Nanobody mutations against a Pseudomonas DUF1824 family protein

Target, a DUF1824 family protein from Pseudomonas: MDTCQSFSTVEIKNLVFQHLCDCSPAQQVVFAACRVPFYACTRLRFGEPEDVLVVAELPNGILYFGEGDEGFGLGLPDGQGRLHCQGQYALALTQALSRAGFHR

Starting nanobody, numbered sequentially along the chain: QVKLEESGGGLVQAGRSLRLSCAASEHTFSIYAMGWFRQAPGKERESVAVINEDGSITSYADSVKGRFTISRDNAKKTLYLQMNSLKPEDTAVYYCAAIDLDPDGENSWGQGTQVTVSS

Folding the sequences together gives this model.
Amino acid sequence: MDTCQSFSTVEIKNLVFQHLCDCSPAQQVVFAACRVPFYACTRLRFGEPEDVLVVAELPNGILYFGEGDEGFGLGLPDGQGRLHCQGQYALALTQALSRAGFHR
Amino acid sequence: QVKLEESGGGLVQAGRSLRLSCAASEHTFSIYAMGWFRQAPGKERESVAVINEDGSITSYADSVKGRFTISRDNAKKTLYLQMNSLKPEDTAVYYCAAIDLDPDGENSWGQGTQVTVSS
Repeated sequence: MDTCQSFSTVEIKNLVFQHLCDCSPAQQVVFAACRVPFYACTRLRFGEPEDVLVVAELPNGILYFGEGDEGFGLGLPDGQGRLHCQGQYALALTQALSRAGFHR
Repeated sequence: QVKLEESGGGLVQAGRSLRLSCAASEHTFSIYAMGWFRQAPGKERESVAVINEDGSITSYADSVKGRFTISRDNAKKTLYLQMNSLKPEDTAVYYCAAIDLDPDGENSWGQGTQVTVSS
């Protein structure tokens, strides 16, 4: 019995758009250039697997949305098809992009 | 895949207006959030304005607020940028693009349309 309720595609797109409106003009270009069709991936946090949604592939990391976090984070591929969490998570999109080197 | 074509650019005197259009070839145009972007010579590309799928939410760069208006007509699969009170600083190549994706969407940019504002 699966009782996990996740955001719908429309809800996720709306939330990403609202976050994007708070990004700088330069950050919006980066997101538009690096975004991907959203796909599920596994994040490792303290060795524990957790599903996240990849929304962009940046030159220095994978930008993901954590449904449970209701926020964004960065990850690095571990060579096993999973992501190691890179620093803080549950961020606003503008904060995640800044940590990836794309400042406001 | 979404194919985008910008039009409406040209040479115009400062203080005048232009209206840019972006025609899409995709039946599912209405599922994309869209944006207008620009790149001036020697500068990095920057976002000008963004609009969500049904046009209910828009956001503008501070440099164009009050002068530019983004809009869309989903029945015509067309995105618009009304540019009023043009300034020489608005001189750039203007691009349209989808800024969010569905499973079958791809990152698409138009070829760009030149806007040149003379003093």

All structures and binding changes here are a model's predictions, not measurements.

Candidate 1. What happens when the binder takes N52S in CDR2 and I99L in CDR3?

Result: Predicted binding is about the same, so the starting design remains the baseline. Serine rests against target F17 as asparagine did. Leucine gives up isoleucine's packing on target L20 and backbone hydrogen bond to R35, but reaches F17, which may compensate.

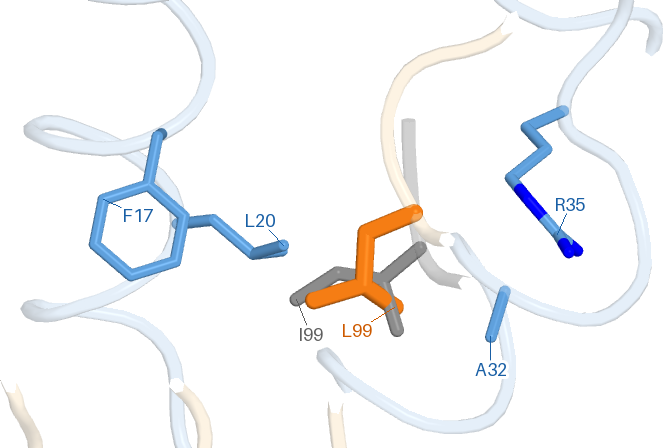
I99L with target F17, L20, A32 and R35, showing the old side chain in gray, the new in orange and target residues in blue. Dashes in these pictures mark polar contacts in a single prediction; the description keeps to bonds found in a majority of the models.

Candidate 2. How do A33K in CDR1 and D102Q in CDR3 fare?

Result: Predicted affinity falls sharply, and the binder cannot be placed reliably. In the baseline, binder A33 lies against target F17, and binder D102 forms a salt bridge with target K13. Lysine may crowd the aromatic ring, and glutamine removes the bridge's negative charge; either could be responsible.

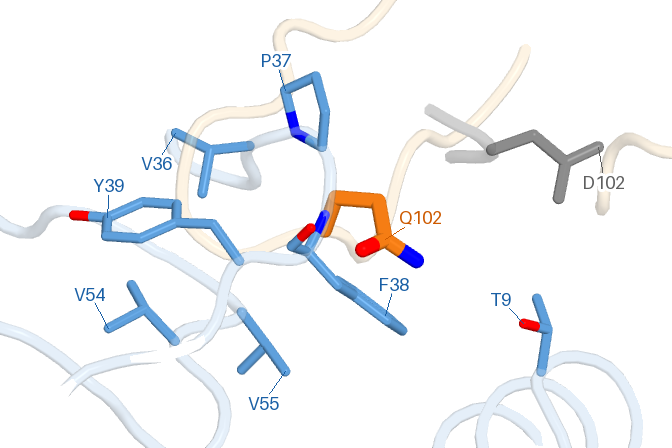
D102Q laid onto the baseline pose, near target V36, P37 and F38.

Candidate 3. What does N52S do alongside E106D in CDR3?

Result: The calculation strongly disfavors the pair and finds no dependable pose. Binder N52 originally touches target F17, while binder E106 only grazes target R35. Both side chains get shorter, but these contacts do not explain so large a loss.

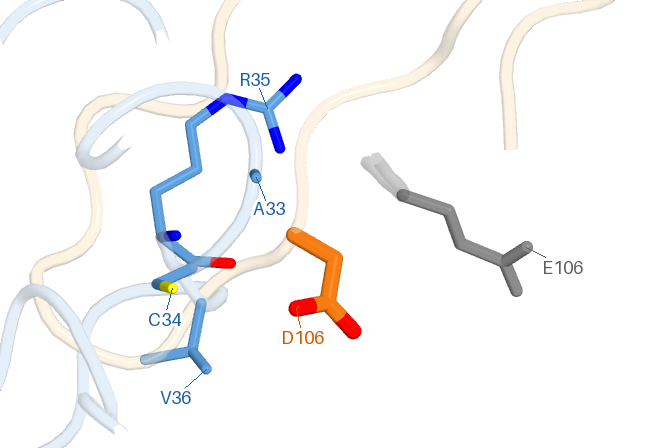
E106D laid onto the baseline pose, near target A33, C34, R35 and V36.

Candidate 4. What follows from I99T and L101I, both in CDR3?

Result: Predicted binding is much weaker, and the pose is uncertain. In the baseline, binder I99 meets target L20, and binder L101 lies along target R35, V36 and P37. Smaller, polar threonine may suit the target's leucine poorly, though its effect is not isolated.

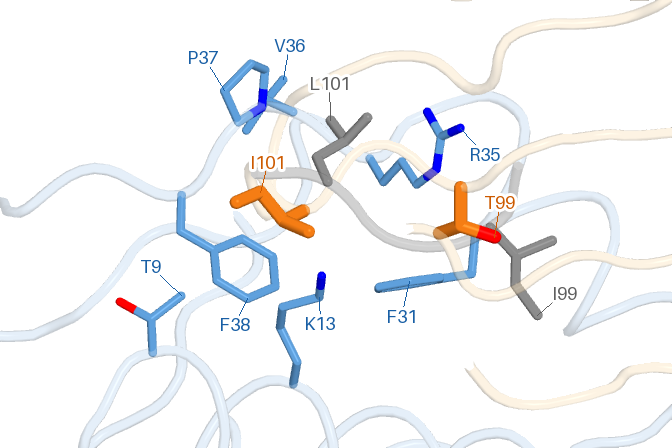
L101I and I99T laid onto the baseline pose, with target K13, F31 and R35 to F38.

Candidate 5. How does the binder respond to I51V in CDR2 with L101A?

Result: The modelled interaction gets far weaker, with no trustworthy placement. Binder I51 hardly reaches target F17, whereas binder L101 covers target R35 to P37. Alanine removes most of that nonpolar cover, a plausible cause, although valine may contribute too.

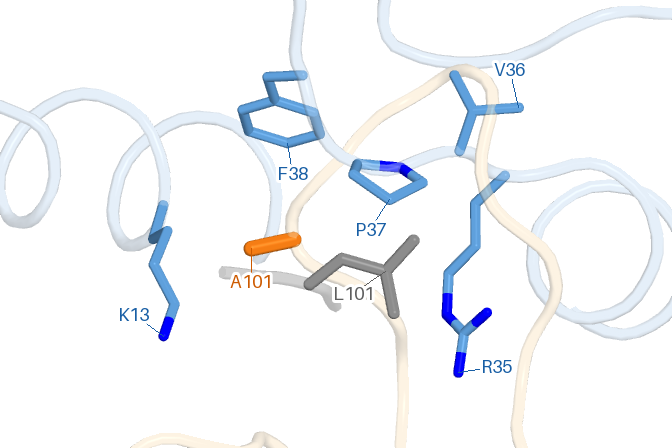
L101A laid onto the baseline pose, with target K13 and R35 to F38.

Candidate 6. What does I51W do alone?

Result: Predicted affinity drops steeply, and no reliable pose emerges. Since the original isoleucine only brushes target F17, bulky tryptophan may act indirectly, disturbing the CDR2 neighbors that lie against that ring.

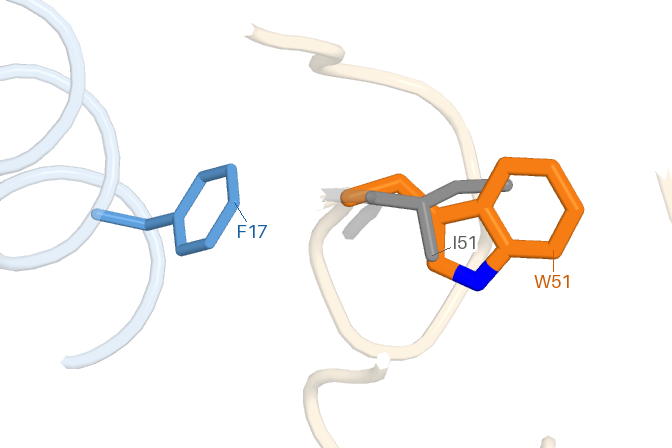
I51W beside target F17.

Candidate 7. What about I51D at the same position?

Result: Predicted binding is weaker, again without a dependable pose. There is little contact with target F17 to lose. This position usually faces a nanobody's core, where a charge, like excess bulk, could unsettle the loop.

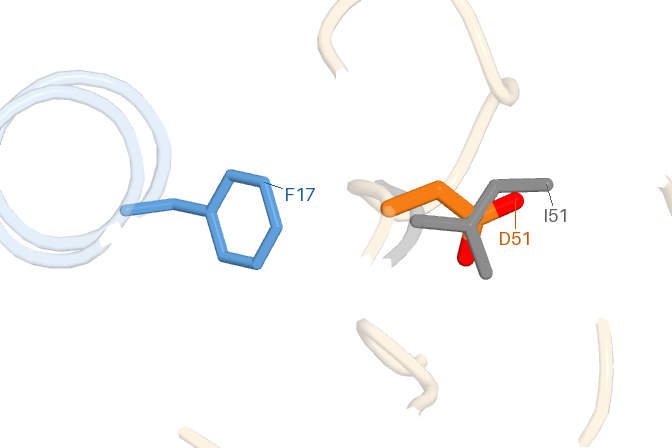
I51D beside target F17.

Candidate 8. What happens when L101I is paired with N107S in CDR3?

Result: Predicted binding is stronger, and this becomes the baseline. Binder residue 101 moves its packing from target R35, V36 and P37 to K13, and makes a backbone hydrogen bond to R35. Binder N107 had hydrogen bonded to target R35 and the A33 backbone; serine bonds to the target's A32 backbone and rests on its A33. Binder D102 also settles against target R35. The loop seems to reseat, and neither mutation can take sole credit.

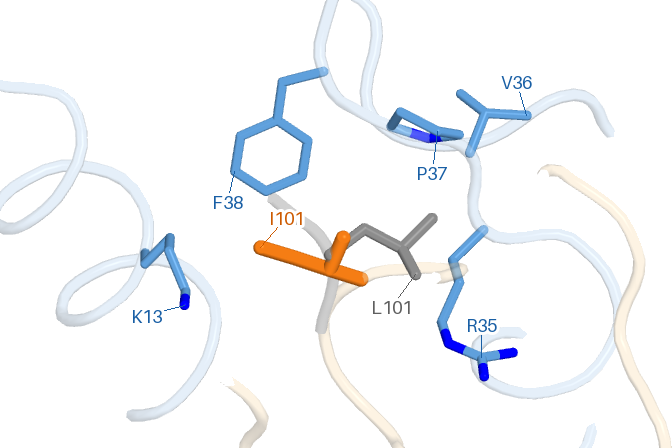
L101I with target K13 and R35 to F38.

Candidate 9. How does D100E in CDR3 affect the new baseline?

Result: Predicted affinity falls. Aspartate only skims target K13, F31, R35 and F38, while the longer glutamate presses on R35. Meanwhile binder D102 loses its packing on target R35, and binder S107 on target A33. The charge is unchanged, so the extra length probably displaces its neighbors.

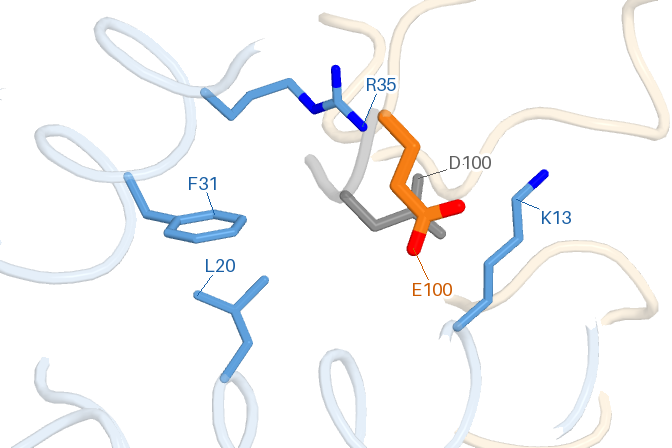
D100E with target K13, L20, F31 and R35.

Candidate 10. What is the effect of I57K in CDR2?

Result: The calculation disfavors it. Lysine still lies against target F17, but binder I101 loses its packing on target K13 and backbone bond to R35, and binder D102 no longer rests on that arginine. A charge beside the aromatic ring may shift the binder enough to disturb CDR3.

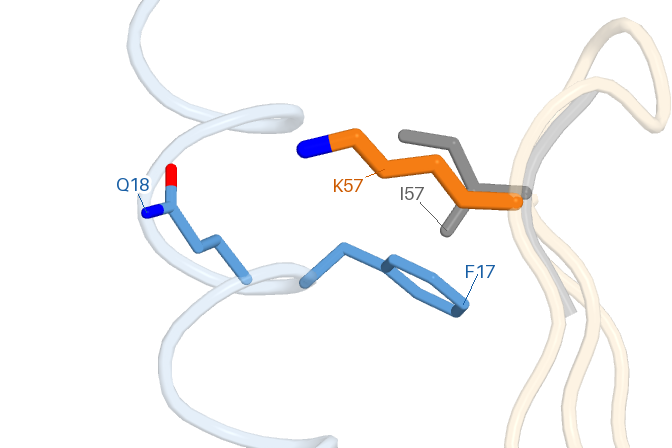
I57K with target F17 and Q18.

Candidate 11. What does A98I do at the start of CDR3?

Result: Predicted affinity rises, and A98I joins the baseline. Its backbone hydrogen bond to target R35 persists. Binder D100 gains a salt bridge to target K13 and a backbone bond to R35, while binder I101 loses its own bond to R35 and reaches target V16. Binder D102 and S107 give up packing on target R35 and A33, respectively. The larger, branched side chain may brace the loop in a better shape.

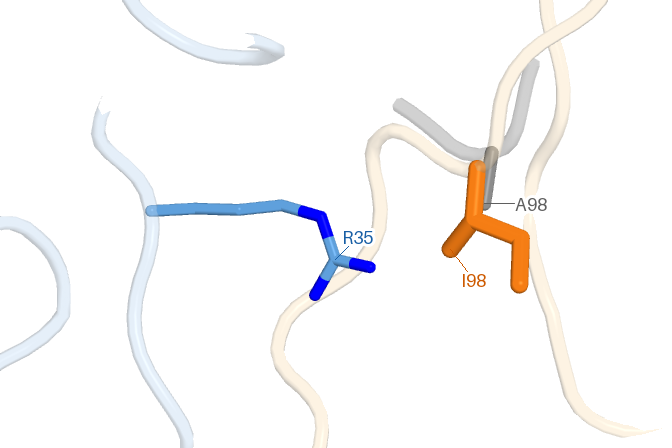
A98I beside target R35.

Candidate 12. How do I99L and I101F fare together?

Result: The modelled interaction gets much weaker. Binder I101 nestles among target K13, V16, F31, F38 and V55, but phenylalanine keeps only K13. Leucine at binder position 99 holds target L20 and A32 and loses F17. The rigid ring may not fit this largely nonpolar pocket, though leucine could share the blame.

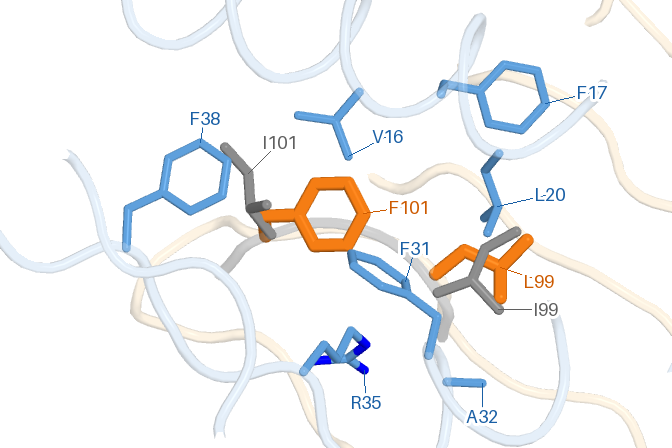
I101F and I99L with target V16, F17, L20, F31, A32 and F38.

Candidate 13. What comes of P103K in CDR3?

Result: Predicted binding weakens. Proline sits against target F38, whereas lysine only grazes target P37. Proline pairs well with aromatic rings and stiffens loops, and either property may matter here.

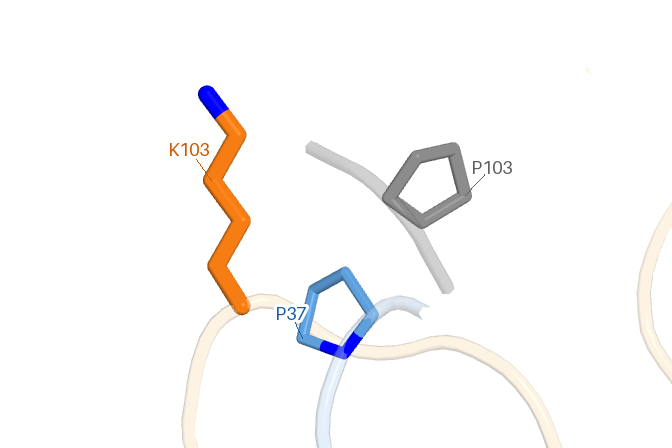
P103K near target P37, with the old binder laid onto the new pose.

Candidate 14. What does E53L in CDR2 change?

Result: The calculation favors it, and it is carried into the baseline. Both side chains make only glancing contact with target K13 and N14, so local contacts do not explain the gain. Elsewhere, binder I99 trades target F17 for Q28, binder S107 bonds to the target's A32 backbone, and binder D100 loses its backbone bond to target R35.

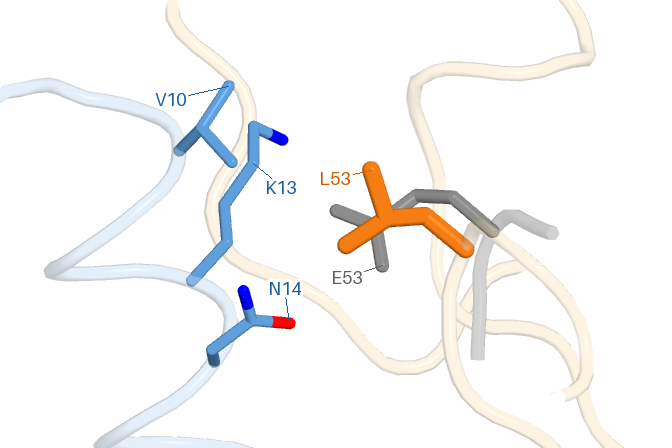
E53L with target V10, K13 and N14.

Candidate 15. What happens with I31D in CDR1 plus E106D?

Result: Predicted affinity is essentially unchanged, and the baseline stays. Binder residue 31 keeps its hydrogen bond to target K13, which uses the backbone and so needs no particular side chain. Binder residue 106 goes from skimming target R35 and P37 to a backbone bond with R35. That may offset the loss of binder D100's salt bridge and I101's backbone bond to target K13, and of binder S107's bond to target A32.

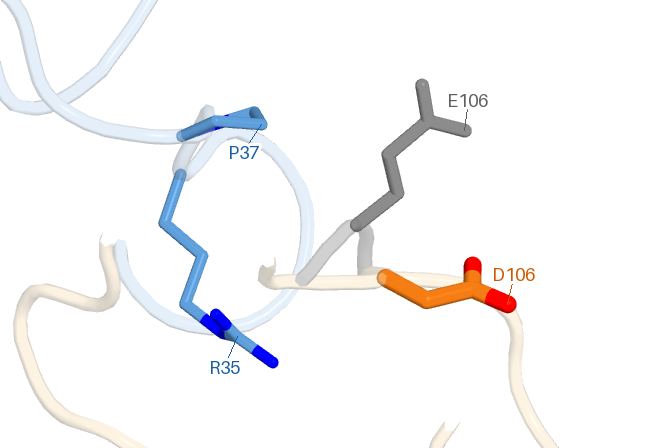
E106D with target R35 and P37.

Candidate 16. How does V50T in CDR2 fare?

Result: The modelled interaction gets weaker. Threonine touches target F17 as valine did, while binder I99 shifts from target Q28 back to F17. Valine and threonine have similar shapes, so the likely cost is a hydroxyl placed against a nonpolar ring.

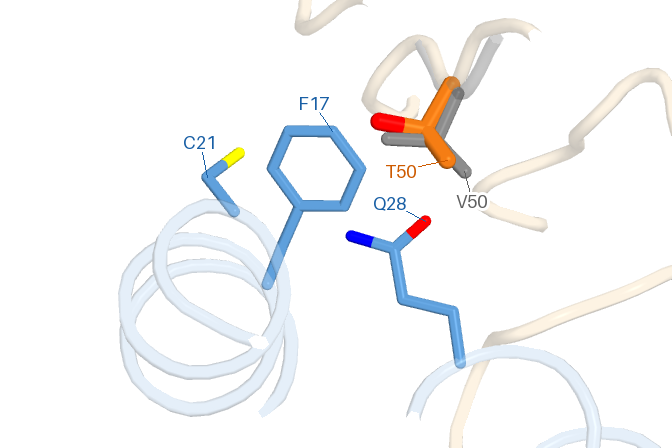
V50T with target F17, C21 and Q28.

Candidate 17. What does P103L do?

Result: Predicted binding is far weaker. Leucine loses proline's contact with target F38 and scarcely reaches R35 and P37. Binder I98 loses packing on target R35, and binder I99 on target Q28 and A32, although binder S59 gains a bond to the target's C21 backbone. With lysine also disfavored, proline's shape appears to matter more than its nonpolar character.

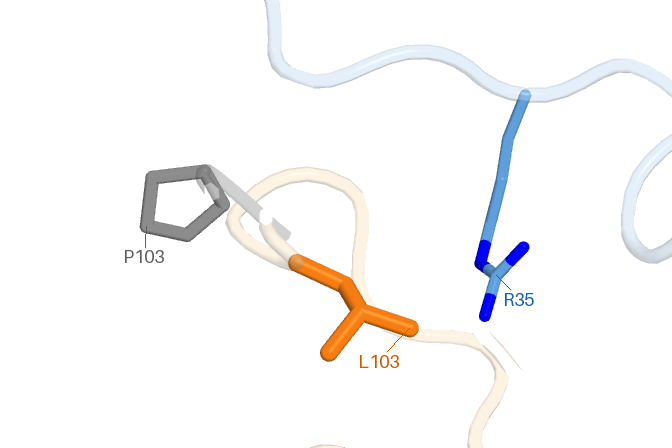
P103L near target R35, with the old binder laid onto the new pose.

Candidate 18. What is the effect of L53I in CDR2?

Result: Predicted affinity holds about level, and leucine stays. Leucine brushes target K13 and N14, and isoleucine just reaches target V10. With so little contact, the branching of the side chain seems unimportant.

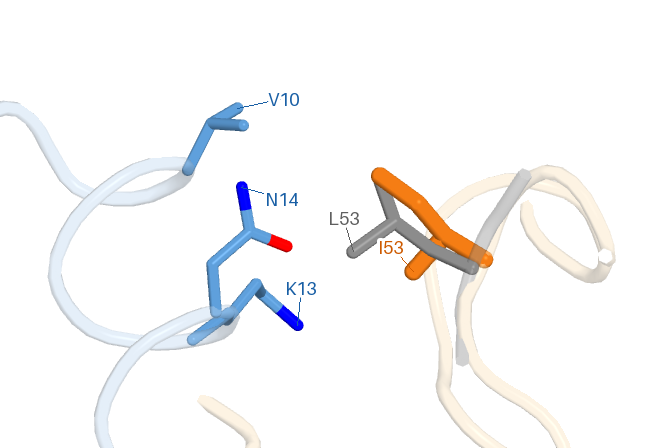
L53I with target V10, K13 and N14.

The best design overall is candidate 14, carrying E53L, A98I, L101I and N107S. Its predicted binding is much stronger than the starting design's, and its interface is modelled with confidence.

Final sequence: QVKLEESGGGLVQAGRSLRLSCAASEHTFSIYAMGWFRQAPGKERESVAVINLDGSITSYADSVKGRFTISRDNAKKTLYLQMNSLKPEDTAVYYCAIIDIDPDGESSWGQGTQVTVSS

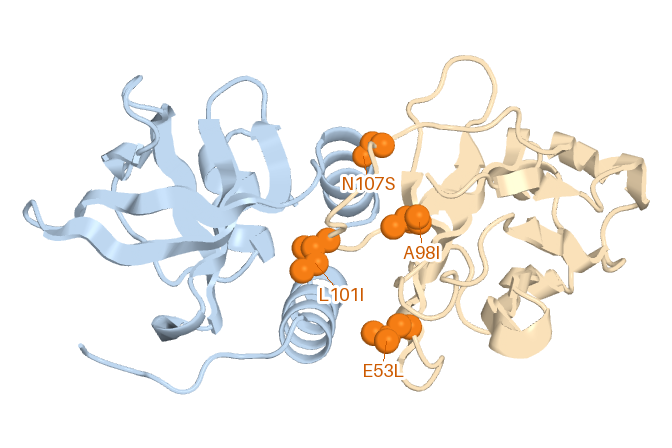
The final complex, with the target pale blue, the binder pale orange and side chains that differ from the start as orange spheres.

Against this target, the predictions favor a CDR3 with branched, nonpolar side chains: binder I98 on target R35, binder I99 on target L20, Q28 and A32, and binder I101 among target I12, K13, V16, F38 and V55. They favor keeping aspartates at binder positions 100 and 102 for salt bridges to target K13 and R35, and proline at 103 against target F38. Binder S107, favored together with I101, offers a small polar group to the target's backbone.

Target F17 is surrounded by binder A33, V50, N52 and I57, and the calculation prefers nonpolar side chains at 50 and 57. It also prefers leucine or isoleucine to glutamate at 53. Binder framework residues F37, R45, S47 and W109 cover target P25, Q28, V29 and A32, though no mutation tests them.

The predictions argue against adding charge or a hydroxyl at those nonpolar F17 contacts, lengthening binder D100, replacing binder P103, or putting bulk or charge at binder position 51. Threonine at 99 and alanine or phenylalanine at 101 also look unfavorable, but that evidence comes only from paired mutations.